The target is an OmpR/PhoB-type domain-containing protein from Enterococcus, and the sequence used may be only one domain of it. Domains of this family typically bind DNA. The binder is a 75-residue minibinder, altered by a few residues at a time. All structures and binding outcomes described here were computed, and none was measured.

Target sequence: MTKVLIITKNLLAEQDLQAVLQRSNAEVYCSYDLMLDAQHFPQVISYFSVVIFSDTISTLEVSKYYSTFKQNGLFILRKGNPEHLKQTELSYLFDEIDDWIDPVTSNLGIIEKIAKLTSKQSIYPSSEKRTNSKIDINSETFFFSLSSNEKKLLYHLYQFQKDGAILSREKLCSLLWETQVTKSNLCQLSNLTNRIRKKLSTYNFPEGELITSWNKGYFLGDLLFNEVKNYLD

Starting design: SRPARLARIRRGLRRKLRELLAQIDSSNEAEQRAVAKVALQFIQRHPDEDDEEIDELIQQVRRALRKIMKRQMLQ

Folding the sequences together gives this model.
Amino acid sequence: MTKVLIITKNLLAEQDLQAVLQRSNAEVYCSYDLMLDAQHFPQVISYFSVVIFSDTISTLEVSKYYSTFKQNGLFILRKGNPEHLKQTELSYLFDEIDDWIDPVTSNLGIIEKIAKLTSKQSIYPSSEKRTNSKIDINSETFFFSLSSNEKKLLYHLYQFQKDGAILSREKLCSLLWETQVTKSNLCQLSNLTNRIRKKLSTYNFPEGELITSWNKGYFLGDLLFNEVKNYLD
Amino acid sequence: SRPARLARIRRGLRRKLRELLAQIDSSNEAEQRAVAKVALQFIQRHPDEDDEEIDELIQQVRRALRKIMKRQMLQ
């Protein structure tokens, strides 16, 4: 039996949705306070498999509170129109919300959306918490572990990337060693990038924070880019 | 007694934090990696000591470490 939590400021507004879900043999609970309580006591929401954020909850409130639900293995549905979200500064939520219930979604469509999401639980047998991948990184220790050339490499990648430029292997070699590019310097560059990747892994950065493109050179992933920016401000 | 033990622990922490700040301030470029690593490890073991002076000293150490990192990256 699917266990559904509806987060709402208006219980009466959810009567039709609750009835639709209960006809499909779901347990349905409506609450506002569980959204707030879960921030301090996440076990209060561990019973549920799905959370639906009602349209009585502002998109700003969703952006503030959704991560706790995602971290506890709940699938997230939003009642509202996704087109409005895609054109705002909160558009990143489109990737964090698993599905939408808009005004044209039929009762059968709602049931099918929930069934589709809950069938994915077998792909994640532990209800693995999709944690924010940057929560446990040890950024300070990572940066202080870097050699002089490793720091220079990150500095140059950041400087070019903030201006929208991708830095080629050859150009990066010339910046690091201030000489004509040699086979030895390209080998040294490969060794530097490998050491940086090992250190990124050691200090819990996610995969893909130092990206190599054969035809484009190197660039930083979003997390590492922002960490370098924070030191250079 | 518990209050006396906390006071001794807090005095020791303040002394060590001031020593770390002095070591950072007097370190040359060759010494800065080692001094910074020791200082960082120390403040990471003491994240919140519920003492306003200790918290301020930790923040001074963090600011000093941040300045070292910025300087090293700009070289």
């Amino acid at each position: 039996m699917t266990k559904v939590l509806i987060i709402t400021k208006n219980l009466l507004a959810e009567q039709d949705l609750q009835a639709v879900l209960q006809r499909s043999n779901a347990e349905v609970y409506c609450s506002y306070d569980l959204m707030l309580d879960a921030q301090h006591f996440p076990q209060v929401i561990s019973y549920f498999s799905v959370v639906i954020f009602s349209d009585t909850i502002s998109t700003l409130e969703v952006s503030k509170y959704y991560s706790t639900f995602k971290q506890n293995g709940l699938f997230i549905l939003r009642k509202g129109n996704p087109e409005h979200l895609k054109q705002t500064e909160l558009s990143y939520l489109f990737d964090e919300i698993d599905d939408w219930i808009d005004p044209v979604t039929s009762n059968l469509g709602i049931i099918e959306k929930i069934a589709k999401l809950t069938s994915k639980q077998s792909i994640y047998p532990s209800s693995e918490k999709r944690t924010n991948s940057k929560i446990d990184i040890n950024s300070e220790t990572f940066f202080f572990s870097l050699s002089s050339n490793e720091k220079k490499l990150l500095y140059h990648l950041y400087q070019f990337q903030k201006d929208g430029a991708i830095l080629s292997r050859e150009k990066l070699c010339s910046l690091l060693w201030e000489t004509q590019v040699t086979k030895s310097n390209l080998c040294q560059l490969s060794n530097l990038t490998n050491r940086i990747r090992k250190k990124l892994s050691t200090y819990n950065f996610p995969e893909g924070e130092l990206i190599t493109s054969w035809n484009k050179g190197y660039f930083l992933g979003d997390l590492l880019f922002n960490e370098v920016k924070n030191y250079l401000d | 007694s518990r209050p006396a033990r906390l006071a001794r622990i807090r005095r020791g922490l303040r002394r060590k934090l001031r020593e770390l700040l002095a070591q950072i301030d007097s370190s040359n470029e060759a010494e800065q990696r080692a001094v910074a690593k020791v200082a960082l490890q120390f403040i990471q073991r003491h994240p919140d000591e519920d003492d306003e002076e200790i918290d301020e000293l930790i923040q001074q150490v963090r600011r000093a470490l941040r300045k070292i990192m910025k300087r090293q990256m700009l070289q």

The starting design sat on the target mainly through its second and third helices. In helix 2, Ala36 packed against the target's Phe144, Leu40 lay on Glu140 and Thr141, and Gln44 hydrogen bonded to Asn138 and Thr141. Helix 3 supplied most of the rest. Its Leu65, Met69, Met73 and Leu74 covered a greasy patch made of the target's Phe143, Phe144, Tyr155, Tyr231 and Leu232. Around that patch, Arg62 formed a salt bridge with Glu140, Arg66 hydrogen bonded to the backbone of Asn230, and Gln72 hydrogen bonded to Lys151. This was the first working design, and each variant below was compared with the working design of its moment.

The first variant combined Arg62 to Ala, Met69 to Arg and Gln75 to Arg, and was predicted to be strongly deleterious. In the working design, Met69 packed on the target's Phe143, Phe144, Lys151 and Tyr231, Arg62 paired with Glu140, and Gln75 made only slight contact with Lys152. The variant had no reliably predicted placement, so its new contacts cannot be read. Losing the charge pair and putting a charge among aromatic rings may both have hurt, but the edits were not separated. The working design was kept.

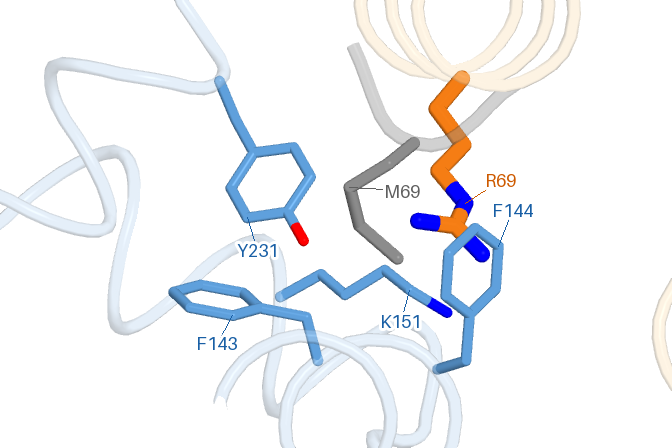
Met69 to Arg laid onto the earlier design's pose, with the old side chain in gray, the new one in orange and the target's Phe143, Phe144, Lys151 and Tyr231 in blue. Dashes in these pictures mark polar contacts in a single prediction; some don't hold up in repeat predictions, and the text doesn't count them.

Next came Leu74 to Asp, alone in helix 3, and this variant too ranked far lower by prediction. Leu74 had packed on the target's Tyr155 and Leu232. No dependable pose was predicted with Asp, probably because a charged side chain is a poor partner for that largely nonpolar surface. The edit was dropped.

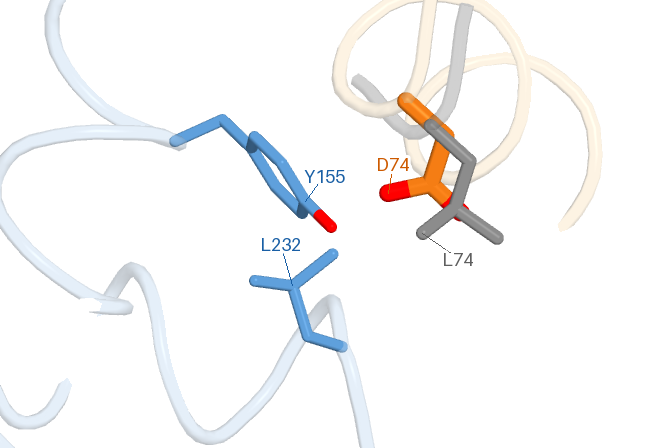
Leu74 to Asp laid onto the earlier design's pose, with the target's Tyr155 and Leu232.

The third variant carried Pro47 to Lys, in the loop after helix 2, and was predicted to be strongly beneficial. Pro47 had no lasting contact with the target, whereas Lys47 packed on Ile135, plausibly through the long nonpolar part of its side chain. The binder also shifted: Leu40 gained contacts with Ile137 and Phe144, and Gln44 gained Ile137 but lost its hydrogen bond to Asn138. Lys47 entered the working design.

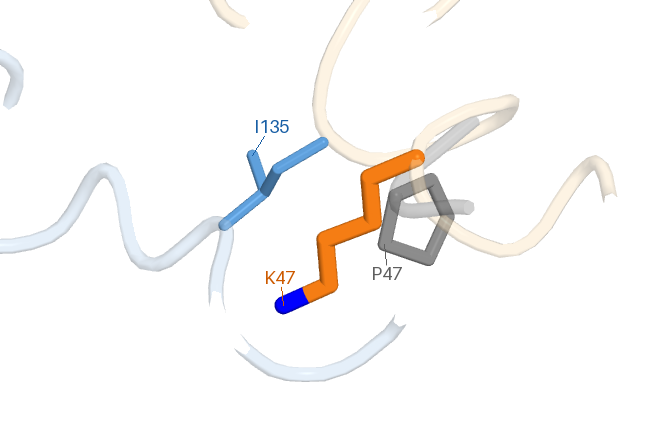
Pro47 to Lys, with the old binder laid onto the new pose and the target's Ile135 shown.

Asp48 to Met changed the neighboring loop residue and was predicted to be strongly deleterious. Asp48 had only grazed the target's Asn132, and the variant's own pose was too uncertain to interpret. So slight a contact does not explain so large a drop. Asp48 stayed.

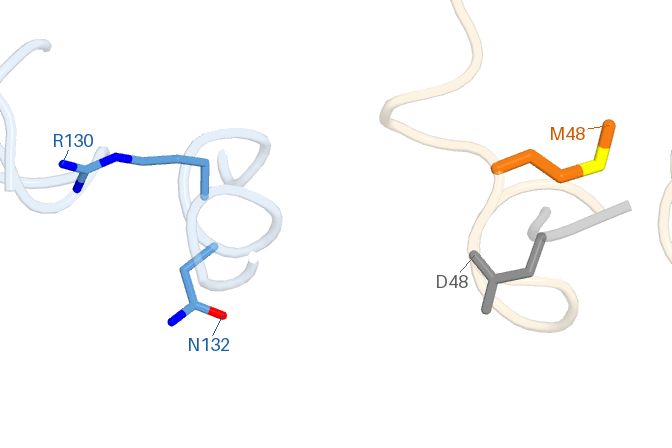
Asp48 to Met, with the target's Arg130 and Asn132.

Three edits then came together: Leu6 to Ile in helix 1, Glu49 to Val in the loop, and Met69 to Ile in helix 3. The variant was predicted to be beneficial. Ile69 kept its packing on the target's Phe143, Phe144 and Tyr231, and exchanged Lys151 for Glu140. Ile6 lightly touched Ile123, while position 49 had no lasting contact before or after. Elsewhere, Arg33 gained a hydrogen bond to the backbone of Phe144, and Arg66 now packed on Glu140. The gain belongs to the set, since no edit was tested alone. All three were carried forward.

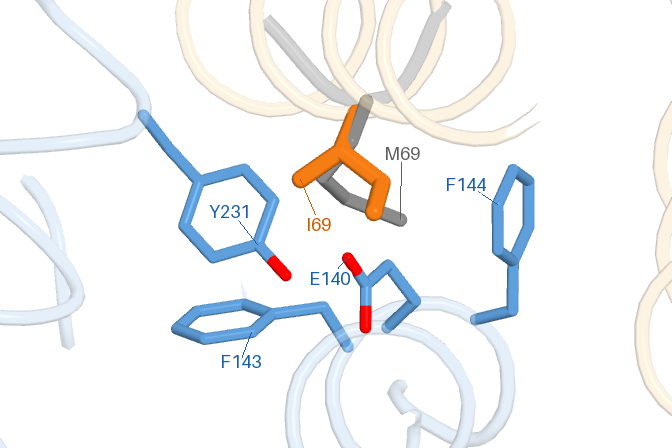
Met69 to Ile, with the old binder laid onto the new pose and the target's Glu140, Phe143, Phe144 and Tyr231 shown.

Met73 to Phe, in helix 3, was predicted to be neutral. Both side chains packed on the same target residues, Phe143, Lys151, Tyr155, Val228 and Leu232, so an aromatic ring seems to serve this greasy site about as well as Met's flexible chain. With no advantage to keep, Met73 remained.

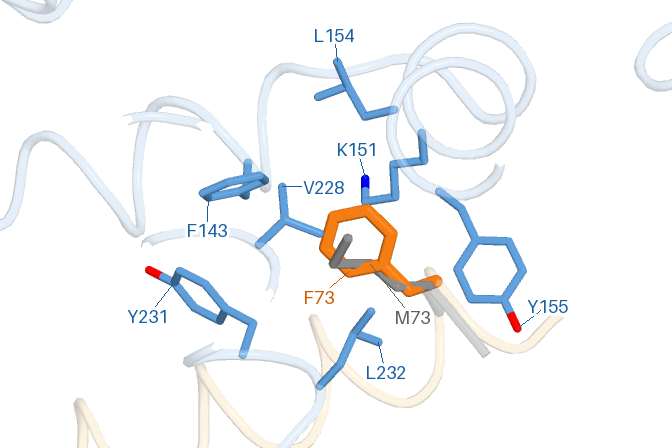
Met73 to Phe, with the old binder laid onto the new pose and the target's Phe143, Lys151, Leu154, Tyr155, Val228, Tyr231 and Leu232 shown.

Leu40 to Phe, in helix 2, was predicted to be strongly deleterious. Leu40 had packed on the target's Ile137, Glu140 and Thr141; Phe40 lost Ile137 and only brushed the other two. The larger ring probably did not fit where Leu had. Leu40 was retained.

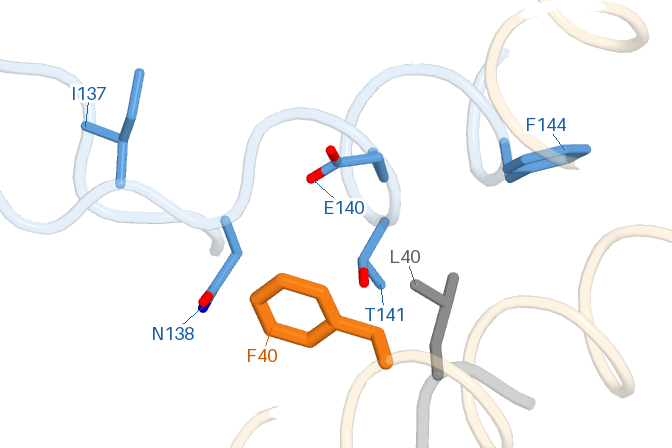
Leu40 to Phe, with the target's Ile137, Asn138, Glu140, Thr141 and Phe144.

Ile43 to Val, one helical turn further along, ranked lower by prediction. Both residues packed on the target's Ile137, and Lys70 even gained packing on Tyr231 as the pose moved. The contacts therefore do not account for the loss. Ile43 stayed in place.

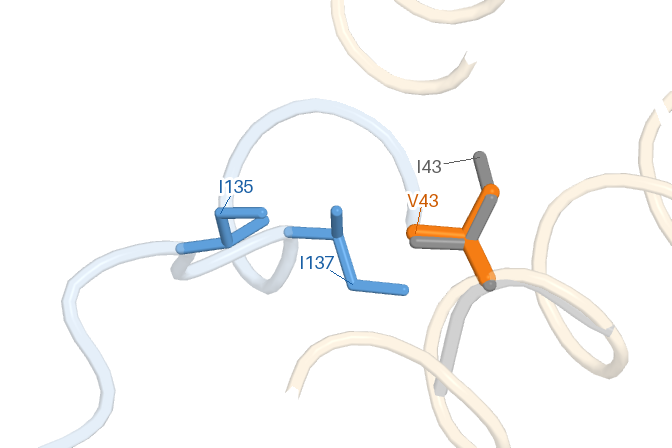
Ile43 to Val, with the old binder laid onto the new pose and the target's Ile135 and Ile137 shown.

Arg33 to Asp, in helix 2, reversed a charge and was predicted to be beneficial. Arg33 had hydrogen bonded to the backbone of the target's Phe144, but it also sat near Lys151, which carries the same charge. Asp33 gave up that bond and made only light contact with both residues. Relief from the repulsion is a likely reason for the gain. The pose shifted as well: Ile9 packed on Tyr124, and the backbone of Asp48 hydrogen bonded to Arg130. Asp33 joined the working design.

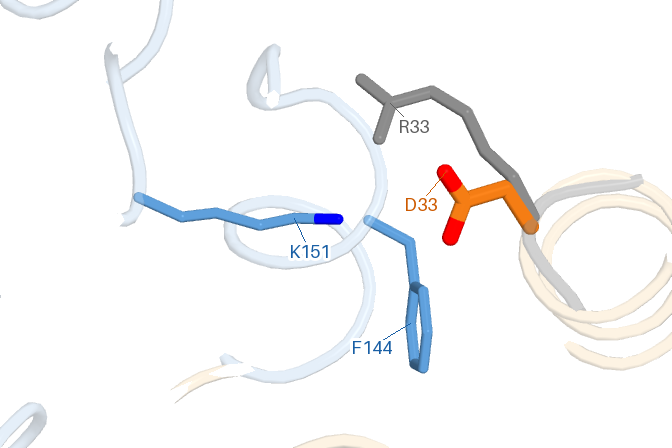
Arg33 to Asp, with the old binder laid onto the new pose and the target's Phe144 and Lys151 shown.

Ile58 to Ser, in helix 3, was predicted to be deleterious. Ile58 had packed on the target's Ile135, which Ser58 hardly reached. A small polar side chain offers little to a nonpolar neighbor, which may explain the drop. Lys47 also lost its packing on Ile135, and Ile9 its packing on Ile123 and Tyr124. Ile58 was kept.

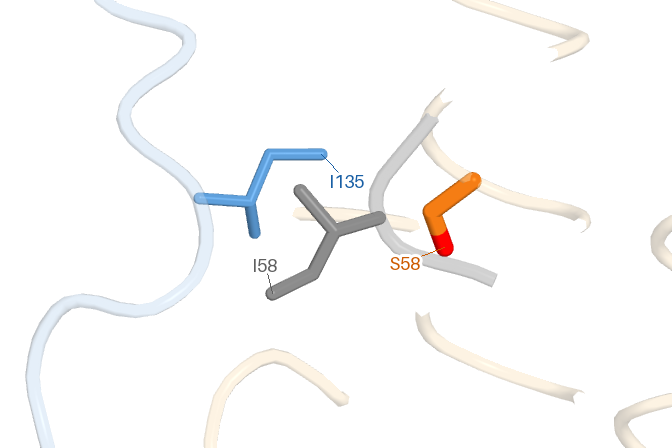
Ile58 to Ser, with the target's Ile135.

Ile43 to Leu returned to a position already tested with Val, and it too ranked lower by prediction. Leu43 still packed on the target's Ile137. Leu is as large as Ile, so lost bulk cannot be the whole story at this position. Farther away, Asp48's backbone lost its hydrogen bond to Arg130 and Gln72 lost its own to Lys151, which may have contributed. Ile43 remained.

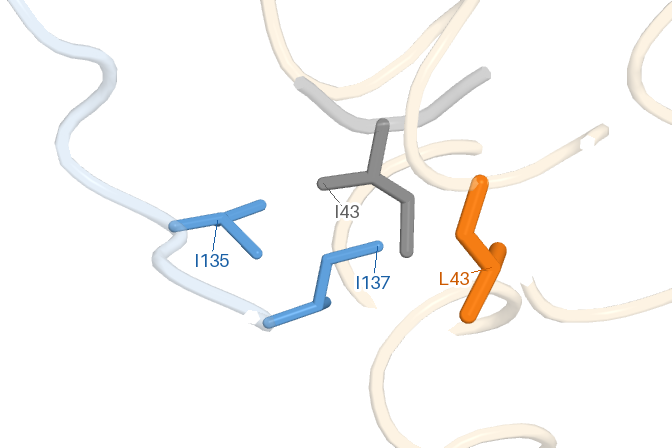
Ile43 to Leu, with the target's Ile135 and Ile137.

Arg66 to Leu, in helix 3, was predicted to be deleterious. By this stage Arg66 packed on the target's Glu140 and formed a salt bridge with it. Leu66 merely touched Glu140 and could not pair with its charge, the likeliest reason for the loss. Arg66 was retained.

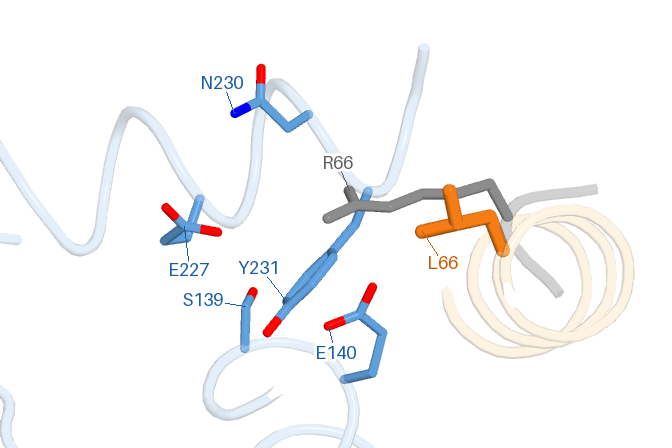
Arg66 to Leu, with the target's Ser139, Glu140, Glu227, Asn230 and Tyr231.

Asp33 to Pro, Lys37 to Leu and Arg62 to Lys were tried together, and the variant was predicted to be strongly deleterious. Arg62 had formed a salt bridge with the target's Glu140, hydrogen bonded to the backbone of Asp136 and packed on Ile137; Lys62 only packed on Glu140. In helix 2, positions 33 and 37 lost their light contacts with the target. Pro is also known to disrupt helices, so the damage cannot be pinned on one edit. None was adopted.

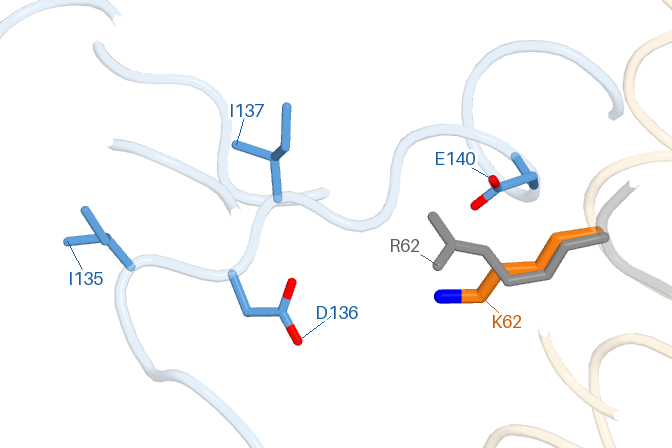
Arg62 to Lys, with the target's Ile135, Asp136, Ile137 and Glu140.

Ile69 to Tyr was predicted to be strongly deleterious. Tyr69 still packed on the target's Phe143, Phe144 and Tyr231, but it traded Glu140 for Lys151. The larger side chain may have been hard to accommodate, since the pose moved and contacts with Tyr124 and Arg130 were lost elsewhere. Ile69 stayed.

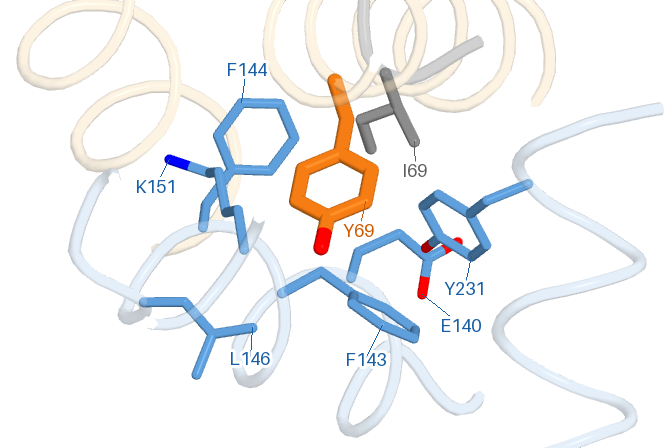
Ile69 to Tyr, with the target's Glu140, Phe143, Phe144, Leu146, Lys151 and Tyr231.

Lys70 to Glu, also in helix 3, was predicted to be strongly deleterious. Lys70 had packed on the target's Leu232 and Asp233. Glu70 held Leu232 and added Tyr231, but lost Asp233, probably because the two now carried the same negative charge. Lys70 was kept.

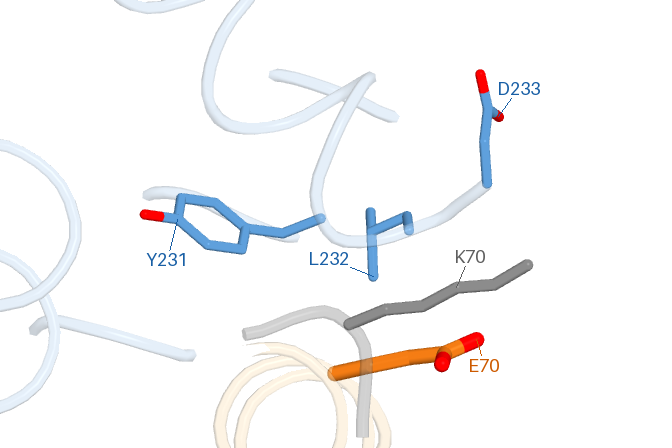
Lys70 to Glu, with the target's Tyr231, Leu232 and Asp233.

His46 to Asn, Arg66 to His and Leu74 to Tyr formed one variant, which ranked lower by prediction. Asn46 only grazed the target's Tyr124, on which His46 had packed. His66 kept a hydrogen bond to Glu140 but not the salt bridge, while Tyr74 held Leu232 and added Tyr155. In the loop, Asp50 lost its salt bridge with Arg130. Which edit did the harm is unresolved, and all three were set aside.

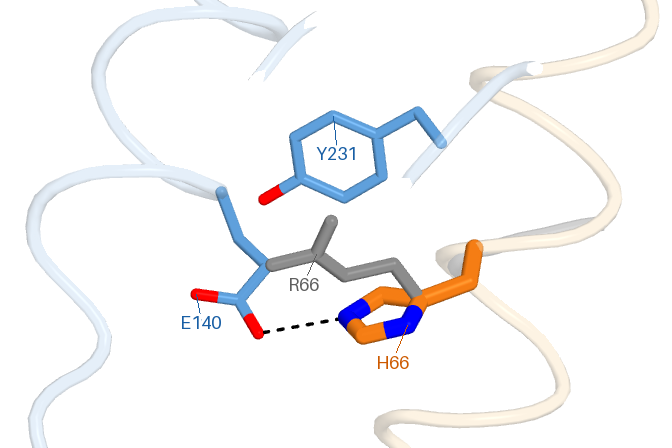
Arg66 to His, with the old binder laid onto the new pose and the target's Glu140 and Tyr231 shown.

Met73 to Leu was predicted to be neutral. Leu73 kept the packing on the target's Phe143, Tyr155, Tyr231 and Leu232, and lost only Val228. Another nonpolar side chain was evidently tolerated here, and Met73 stayed.

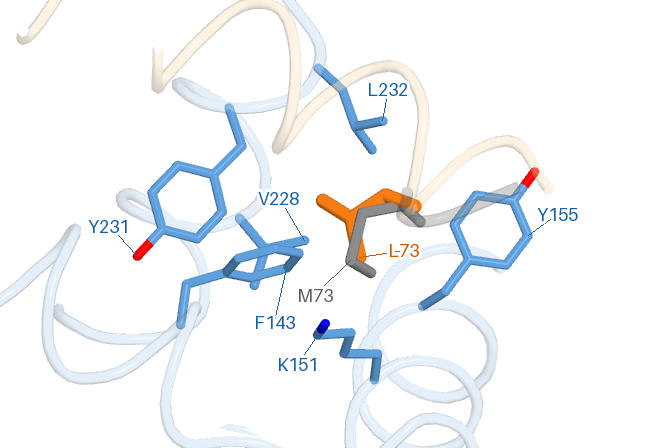
Met73 to Leu, with the target's Phe143, Lys151, Tyr155, Val228, Tyr231 and Leu232.

The best design overall was therefore the one reached with Arg33 to Asp. It also carried Pro47 to Lys, Leu6 to Ile, Glu49 to Val and Met69 to Ile, and it ranked far higher than the starting design by prediction.

Final design: SRPARIARIRRGLRRKLRELLAQIDSSNEAEQDAVAKVALQFIQRHKDVDDEEIDELIQQVRRALRKIIKRQMLQ

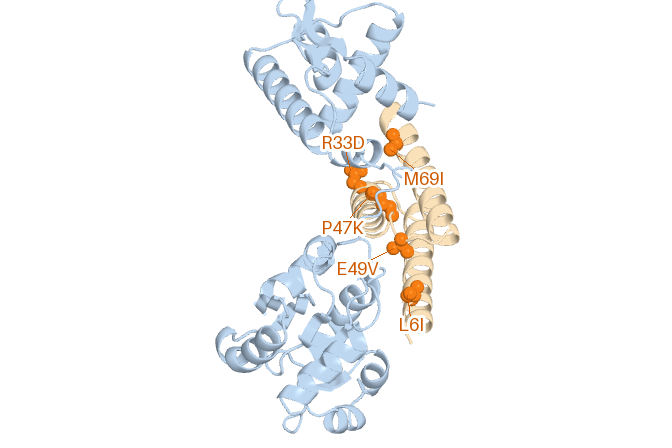
The whole final complex, with the target in pale blue, the binder in pale orange and the side chains that differ from the start as orange spheres.

For this target, the predictions favor a binder whose second and third helices present a nonpolar face edged with well-placed charges. Position 69 needs a nonpolar side chain of moderate size against the target's Phe143, Phe144 and Tyr231: Tyr was predicted to be harmful there, and Arg appeared only in a harmful set. Position 73 accepts Met, Phe or Leu. Position 74 should avoid Asp, while Tyr there remains unresolved. In helix 2, Leu is favored over Phe at position 40, and Ile over Val or Leu at position 43, for reasons the contacts leave unclear.

Charge matters around that face. Arg66 suits the target's Glu140 better than Leu does, and Arg62 probably helps there too, although it was changed only alongside other residues. Lys70 is favored near Asp233, where Glu was predicted to be costly. Near Lys151, Asp33 is preferred to Arg. At the target's Ile135, Ile58 and the long chain of Lys47 both appear useful, and Asp48 in the adjoining loop is best left alone. Above all, the predictions advise against charge in the greasy center, like charges facing each other at the rim, and extra bulk where the fit is already close.